Q: The target is an ABM domain-containing protein from Actinomycetes, possibly just one domain of it: MTAIRSHHYRVSPEKFDEFSTRRAAVIDAVRAKHPALTATRLARLEDGSYSDVWVWESAEQMGAALADLPNTPEAFAAMSMADGNVALNGTVLQER

The starting design is a helical minibinder of 91 residues: MSSEAERALEEAERYVEERLGSPAARRFIRSIRKDVIEVIRAGDEESEERLLGLHRRIPRAESEVRLEEILADAFFVAMEFLGRQLRRRAQ

Folding the sequences together gives this model.
Amino acid sequence: MTAIRSHHYRVSPEKFDEFSTRRAAVIDAVRAKHPALTATRLARLEDGSYSDVWVWESAEQMGAALADLPNTPEAFAAMSMADGNVALNGTVLQER
Amino acid sequence: MSSEAERALEEAERYVEERLGSPAARRFIRSIRKDVIEVIRAGDEESEERLLGLHRRIPRAESEVRLEEILADAFFVAMEFLGRQLRRRAQ
């Protein structure tokens, strides 16, 4: 079943362009090893924080990619710019 | 006597080894150990409370995937803390 990992965090407005560049590098690095990452969506919420949803072909493939994050130096480069990260994991029940 | 958080990390490592026997999960927890210890020894109360909360969830992990999700959350706590340290030194 399609799985998601949803992050919520803050990034200072003046650093967002750099953060966005670093986030793209994480996505590229992760997809190179884990093609089960099918989509990502970054949205700015009305309070200025961010919702960042990553979509995976399965929960098992997502778990394997998560376990590989310490071997992905791009992840720290992006995450060092963010604050208050909270993650929730889920299963896609419908997509229309 | 080790700190509560250091003991929790040791218990988590034993639990991962004993319950699931997963080479991937063992490799994962070992790969983040240094960063987690750095957080604990820095004494950042907020980060330690988040790590202890995650430790309490580990015995309830009913699958390798659930355990990997919890360990990823611990990794993010550590990376967020280290990022704050970098920003403080830059000020």

Where do they meet?

A: The target offers helical surfaces around Leu66 and Phe76, loops at Pro70 and from Ala82 to Asn85, and strands bearing Arg5, His7 and Asn89. The binder docks mainly through its fourth helix, helped by the second and third. These complexes are models, and every effect on binding is predicted from them, not measured.

Q: The binder's Arg87, in helix 4, forms a salt bridge with the target's Asp83 and a hydrogen bond to its Ser80 backbone. What does R87S do?

A: It ranks worse than the start, and no reliable pose emerges. Serine is uncharged and probably too short to reach either partner.

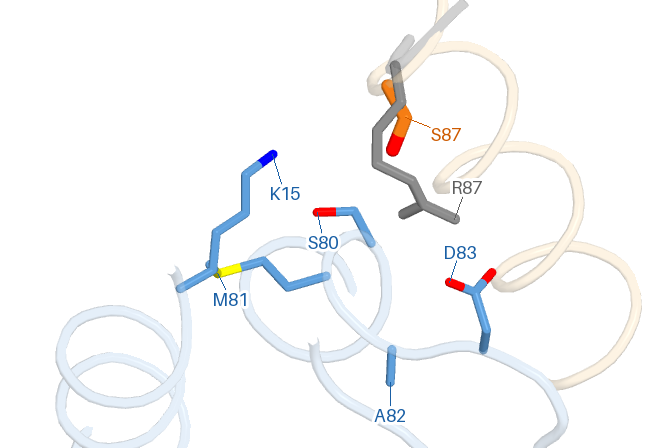
R87S laid onto the earlier design's pose near the target's Ser80 and Asp83, with the old side chain gray, the new one orange and target residues blue. In every panel, a dashed line is a polar contact in that particular model; the description keeps to bonds found in a majority of the models.

Q: On the same helix, the binder's Met79 rests against the target's Phe76. How does M79Y fare?

A: Predicted affinity falls sharply. The variant's placement is uncertain, but a rigid, polar-tipped ring may not fit where flexible methionine does.

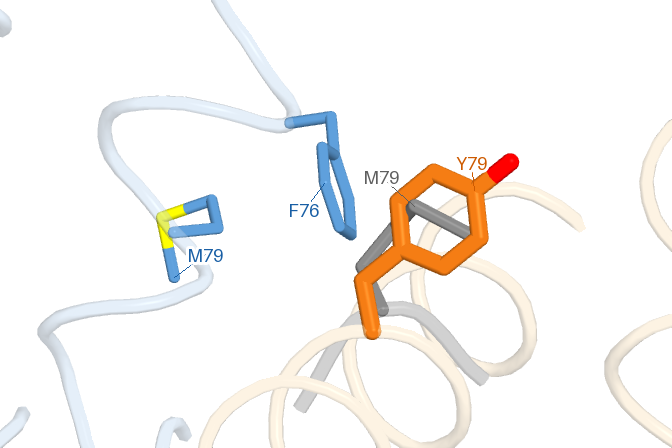
M79Y with the target's Phe76 and Met79.

Q: And M79L, putting leucine against that same target ring?

A: That is a large predicted loss, again without a trustworthy pose. Hydrophobicity alone seems insufficient: the spot may need methionine's slender, unbranched shape.

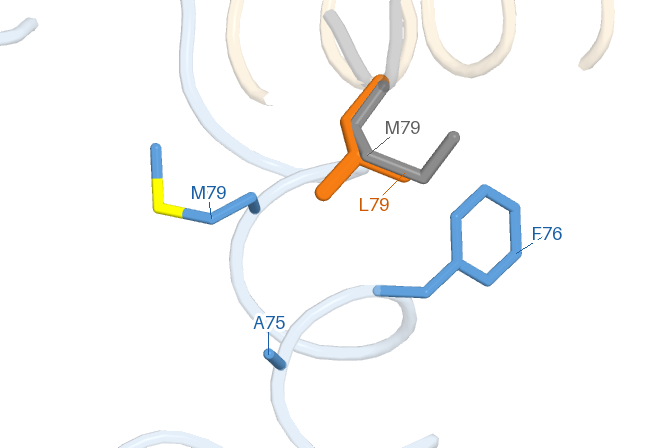
M79L beside the target's Ala75, Phe76 and Met79.

Q: What if R87H replaces the arginine that holds the target's Asp83 and Ser80?

A: It ranks far worse, and the docking is unresolved. Histidine, like serine, is shorter than arginine and mostly uncharged, suggesting that reach and positive charge matter here.

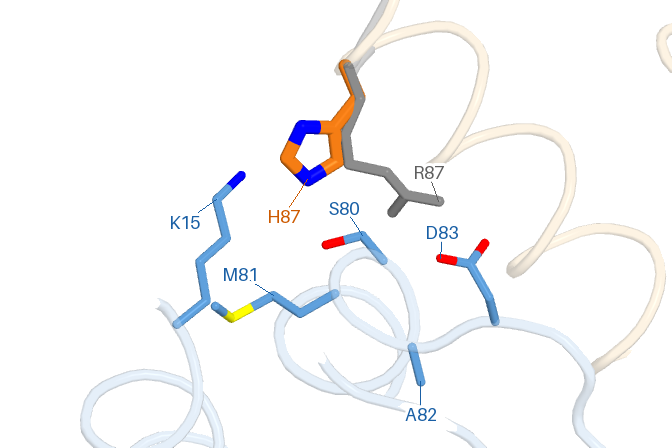
R87H laid onto the earlier design's pose, near the target's Ser80 and Asp83.

Q: The binder's Glu68, also in helix 4, lies against the target's Gly63. What comes of E68W?

A: Predicted affinity rises, and this becomes the running best. Trp68 packs on the target's Ala67, and a nonpolar group may suit this stretch better than a carboxylate. Elsewhere, the binder's Glu69 gains the target's Leu66, its Glu80 gains Ala82, and its Arg84 forms a salt bridge with Asp83. The binder's Phe28 loses the target's Leu66, while its Ile32 and Phe75 lose Pro70.

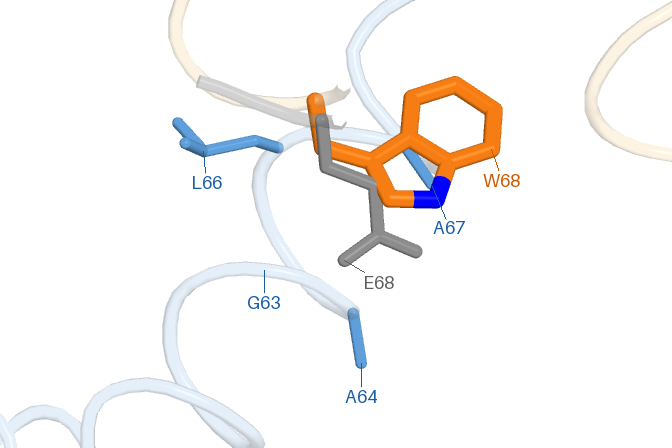
E68W with the target's Gly63, Leu66 and Ala67.

Q: Next door, the binder's Glu69 touches the target's Met62, Leu66 and Asn89, hydrogen bonding to that asparagine. What about E69Q?

A: It is predicted to be neutral, so the running best stands. Glutamine keeps the packing without the hydrogen bond, and the binder's Arg84 stops packing on the target's Asp83. Shape seems to count for more than charge at position 69.

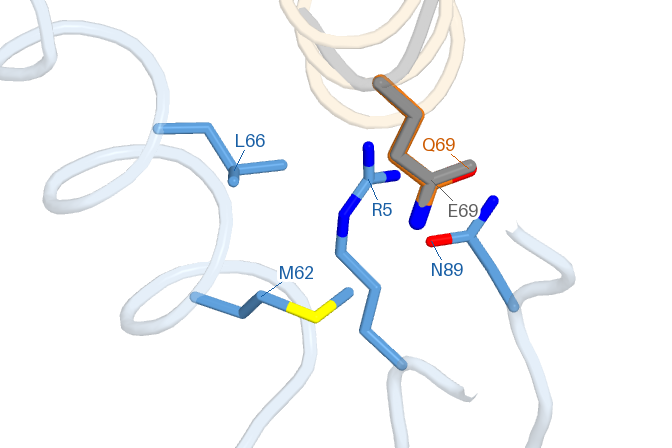
E69Q among the target's Met62, Leu66 and Asn89.

Q: The binder's Leu82, further along helix 4, leans on the target's Phe76. How does L82F compare?

A: The predicted effect is strongly negative. Phe82 still meets that ring, but the binder's Glu69 loses the target's Met62 and its Glu80 loses Ala82. The extra bulk may nudge the whole helix out of place.

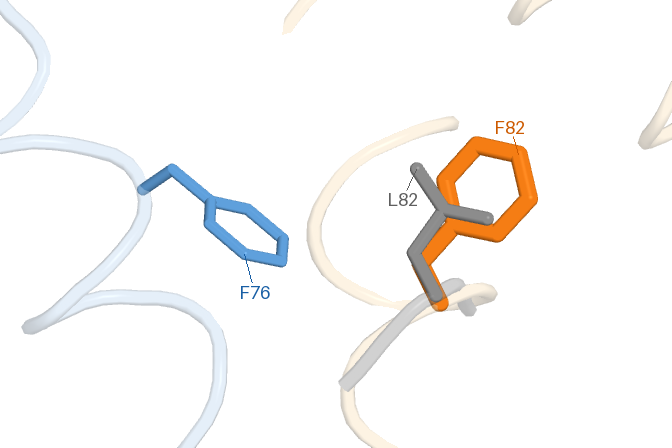
L82F next to the target's Phe76.

Q: In helix 2, the binder's Phe28 covers the target's Ala67 and Pro70. What happens with F28Y?

A: This variant ranks far worse. Tyrosine has the same partners, so the contacts do not explain it. Possibly its hydroxyl is costly to bury in nonpolar surroundings.

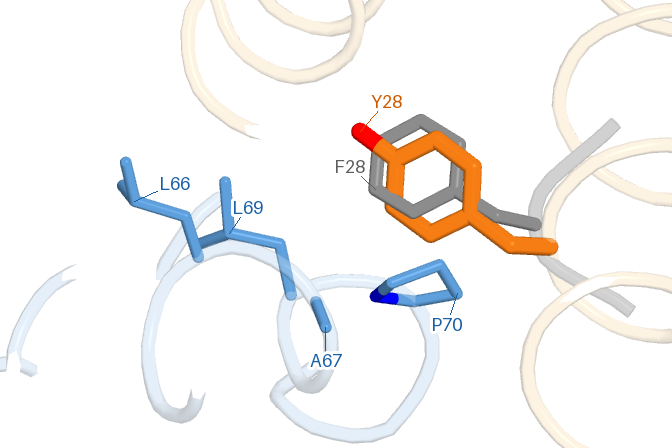
F28Y with the target's Leu66, Ala67, Leu69 and Pro70.

Q: The binder's Gly83, in helix 4, only grazes the target's Ser80. What is the prediction for G83F?

A: A large loss, with no dependable pose. The helix may pass too close to the target here to admit a ring.

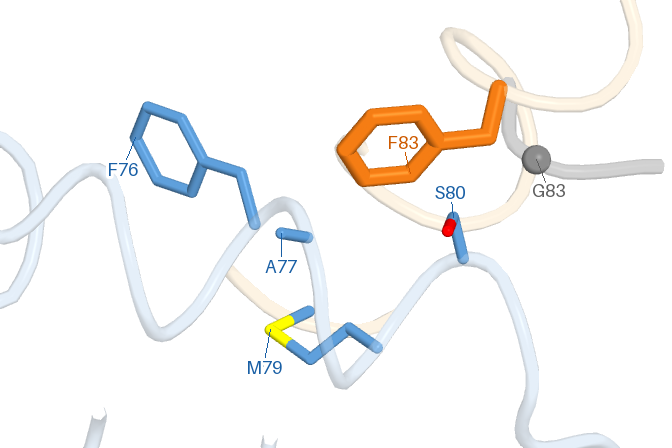
G83F near the target's Phe76, Met79 and Ser80.

Q: The binder's Ala5, in helix 1, makes no lasting contact with the target. Does A5L change anything?

A: It is predicted to be beneficial and joins Trp68 in the running best. Leu5 also stays off the target, while the binder's Phe75 regains the target's Pro70 and its Arg84 loses packing on Asp83. The contacts offer no clear cause, though leucine might steady the binder's own fold.

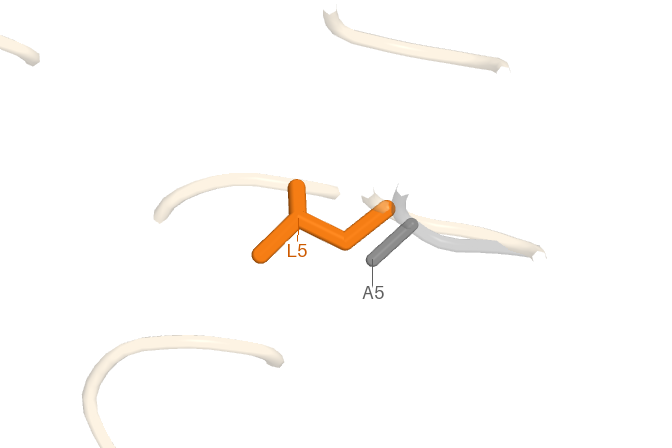
A5L, with no target residue close enough to be drawn.

Q: With Leu5 present, the binder's Glu69 still packs on the target's Met62, Leu66 and Asn89 and hydrogen bonds to Asn89. What does E69Q do now?

A: It ranks about level and is not kept. Gln69 retains the target's Met62 and Asn89, giving up Leu66 and the hydrogen bond. Again the charge appears dispensable.

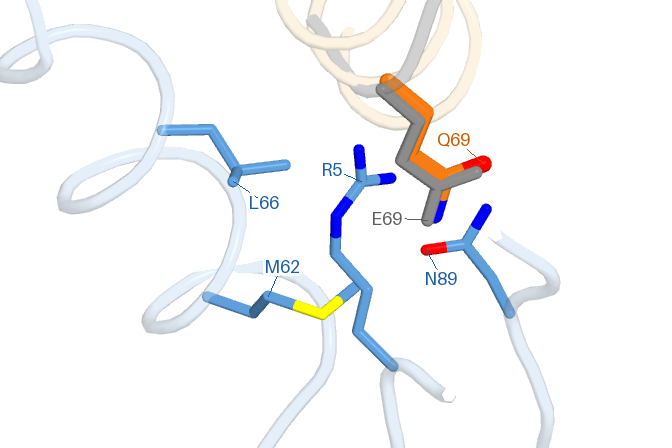
E69Q beside the target's Arg5, Met62, Leu66 and Asn89.

Q: The binder's Asp73, in helix 4, makes a salt bridge with the target's Arg5. How does D73E turn out?

A: Predicted affinity drops steeply, and the model cannot place the binder with confidence. The charge is unchanged, so the added methylene probably spoils the geometry.

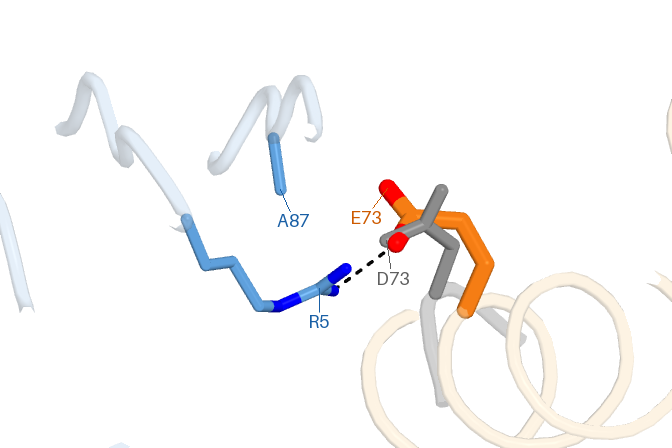
D73E with the target's Arg5 and Ala87.

Q: Back in helix 2, the binder's Ser31 sits against the target's Pro70. What about S31T?

A: The predicted effect is negligible, and serine stays. Threonine merely brushes the proline, suggesting that this contact contributes little.

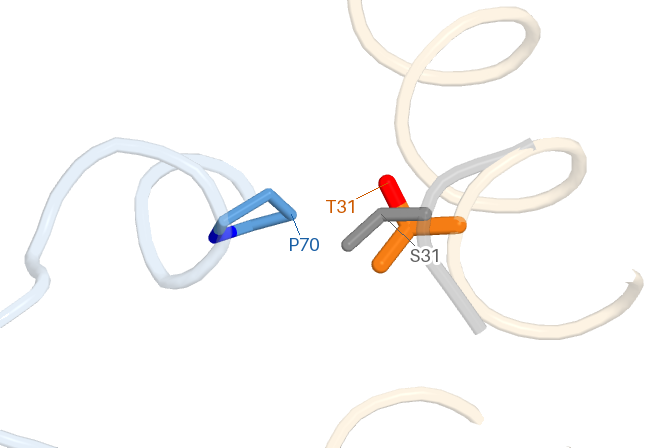
S31T beside the target's Pro70.

Q: The binder's Leu86, in helix 4, now has only glancing contact with the target's Phe76. And L86I?

A: Predicted affinity holds steady, so the running best is unchanged. Isoleucine is just as marginal, and its different branching probably matters little at the rim.

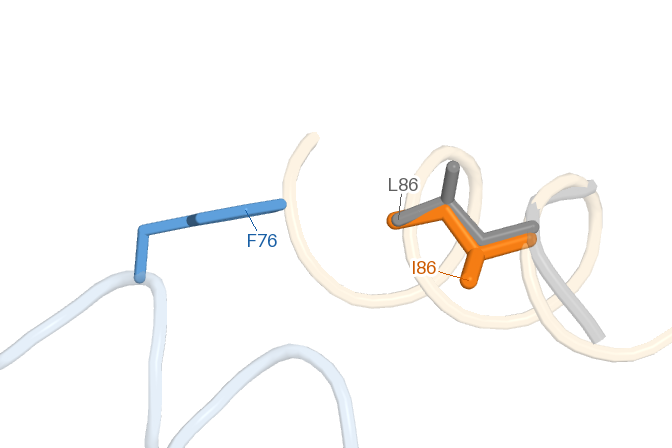
L86I near the target's Phe76.

Q: What does G83V do, where the binder's glycine skims the target's Ser80?

A: It is predicted to be strongly deleterious. Valine packs on the target's Phe76 and Ser80, and the binder's Met79 reaches the target's Met79. However, the binder's Glu69 loses its hydrogen bond to the target's Asn89, and its Glu80 draws away from Ala82 and the like-charged Asp83. As with phenylalanine, added bulk may wedge the helix away, even while making contacts.

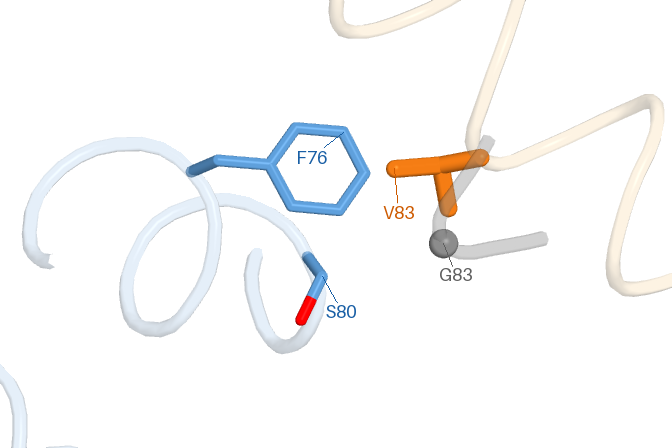
G83V with the target's Phe76 and Ser80.

Q: The binder's Ala72, in helix 4, nestles against the target's Leu66. What follows from A72L?

A: A large predicted loss, with the binding mode left uncertain. There is probably room for a methyl group and little more.

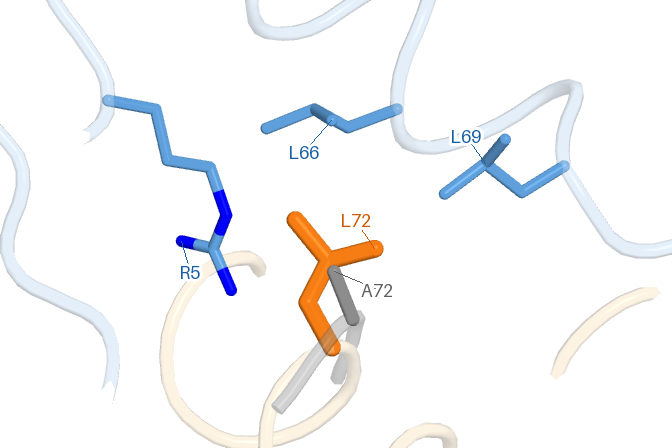
A72L among the target's Arg5, Leu66 and Leu69.

Q: The binder's Trp68 lies on the target's Ala67. How does W68A fare?

A: It ranks better and becomes the running best, with Leu5 retained. Ala68 settles on the target's Gly63, and the binder's Phe28 gains the target's Leu69. The binder's Glu69 loses its hydrogen bond to the target's Asn89, and its Phe75 loses Pro70. Tryptophan's earlier gain may therefore have come from removing glutamate, with a small nonpolar residue fitting more closely still.

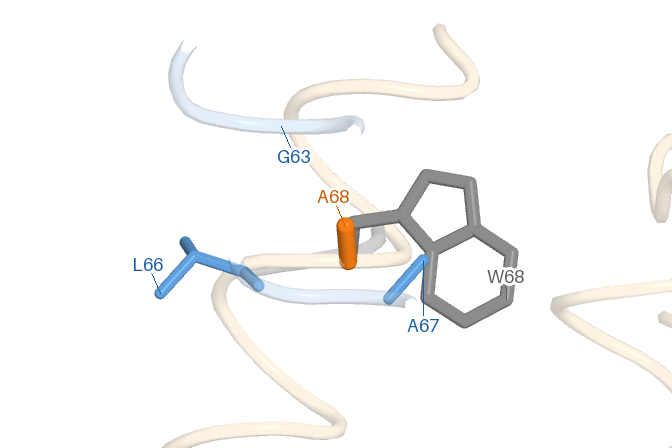
W68A with the target's Gly63, Leu66 and Ala67.

Q: The binder's Phe75, in helix 4, packs on the target's Leu69 and Ala75. What is the effect of F75G?

A: It is predicted to be roughly neutral and is not carried forward. Glycine makes no steady contact, but the binder's Met79 picks up the target's Ala75 and its Leu86 packs on the target's Phe76. These neighbors may compensate for the missing ring.

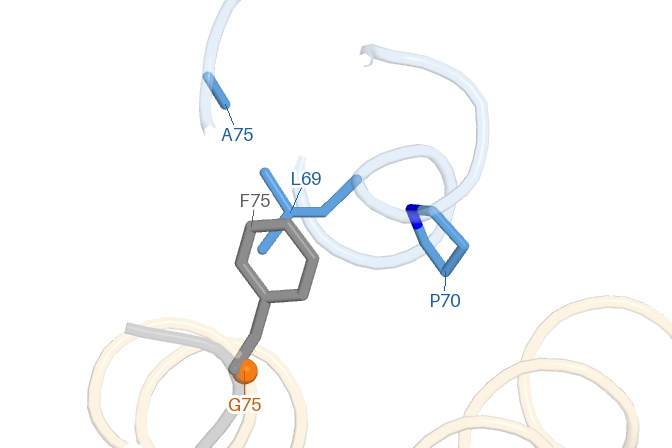
F75G near the target's Leu69, Pro70 and Ala75.

Q: What about D73N, at the binder's aspartate that pairs with the target's Arg5?

A: The predicted effect is negative. Asparagine hydrogen bonds to the target's Arg5 and Ala87 backbone, while the binder's Glu69 gains a hydrogen bond to the target's Asn89 backbone and loses Met62. These bonds apparently cannot replace the salt bridge. Taken with the glutamate result, this suggests that both charge and length matter.

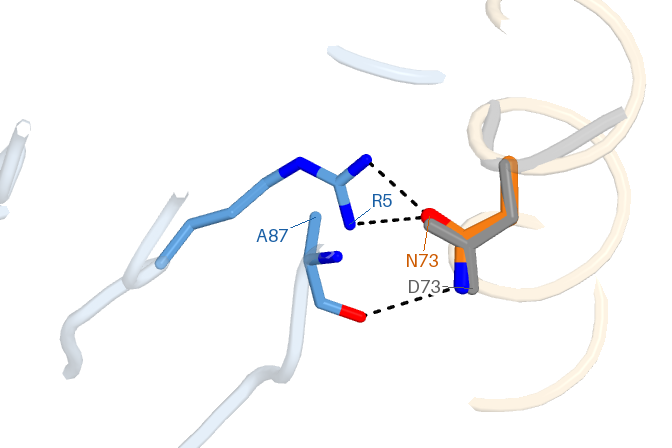
D73N beside the target's Arg5 and Ala87.

Q: Which design comes out best overall?

A: The one carrying A5L and E68A, the latter reached by way of tryptophan. It ranks far better than the start, and its interface is modelled with confidence: MSSELERALEEAERYVEERLGSPAARRFIRSIRKDVIEVIRAGDEESEERLLGLHRRIPRAESEVRLAEILADAFFVAMEFLGRQLRRRAQ

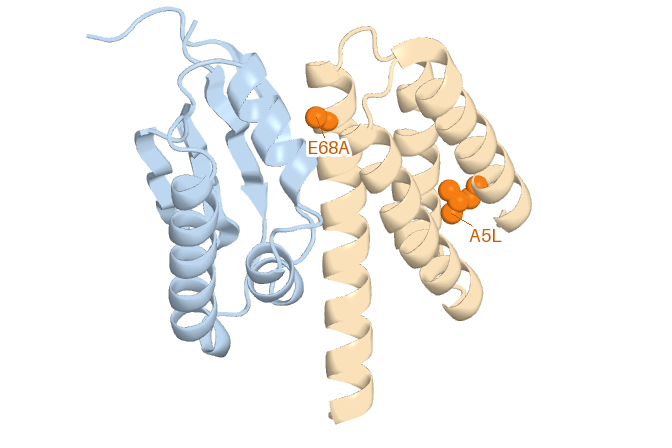
The final complex, with the target pale blue, the binder pale orange and the side chains that differ from the start as orange spheres.

Q: So what does this target want from a binder?

A: The predictions favor a closely fitted helix with two charged anchors: the binder's short, acidic Asp73 for the target's Arg5, and its long, basic Arg87 for the target's Asp83 and Ser80 backbone. Around the target's Phe76 they favor flexible methionine at binder position 79 and leucine at 82. Over the target's Ala67, Leu69 and Pro70, they favor a ring without a hydroxyl at binder position 28.

Where the helix runs close to the target, small residues are preferred: alanine at binder positions 68 and 72, and glycine at 83. Away from the interface, leucine is favored over alanine at 5. Binder positions 31, 69, 75 and 86 tolerate the mutations tried.

The modelled interface also includes the binder's Phe76 on the target's His7, Leu69 and Met79, and its Arg50 and Glu80 bonding to the backbone of the target's loop at Asn85, though no variant tests them.

The predictions argue against adding bulk at binder positions 72, 82 and 83, and against changing either anchor's charge or length. Even conservative swaps at 28, 73 and 79 bring large predicted losses, and extra contacts do not guarantee a better rank.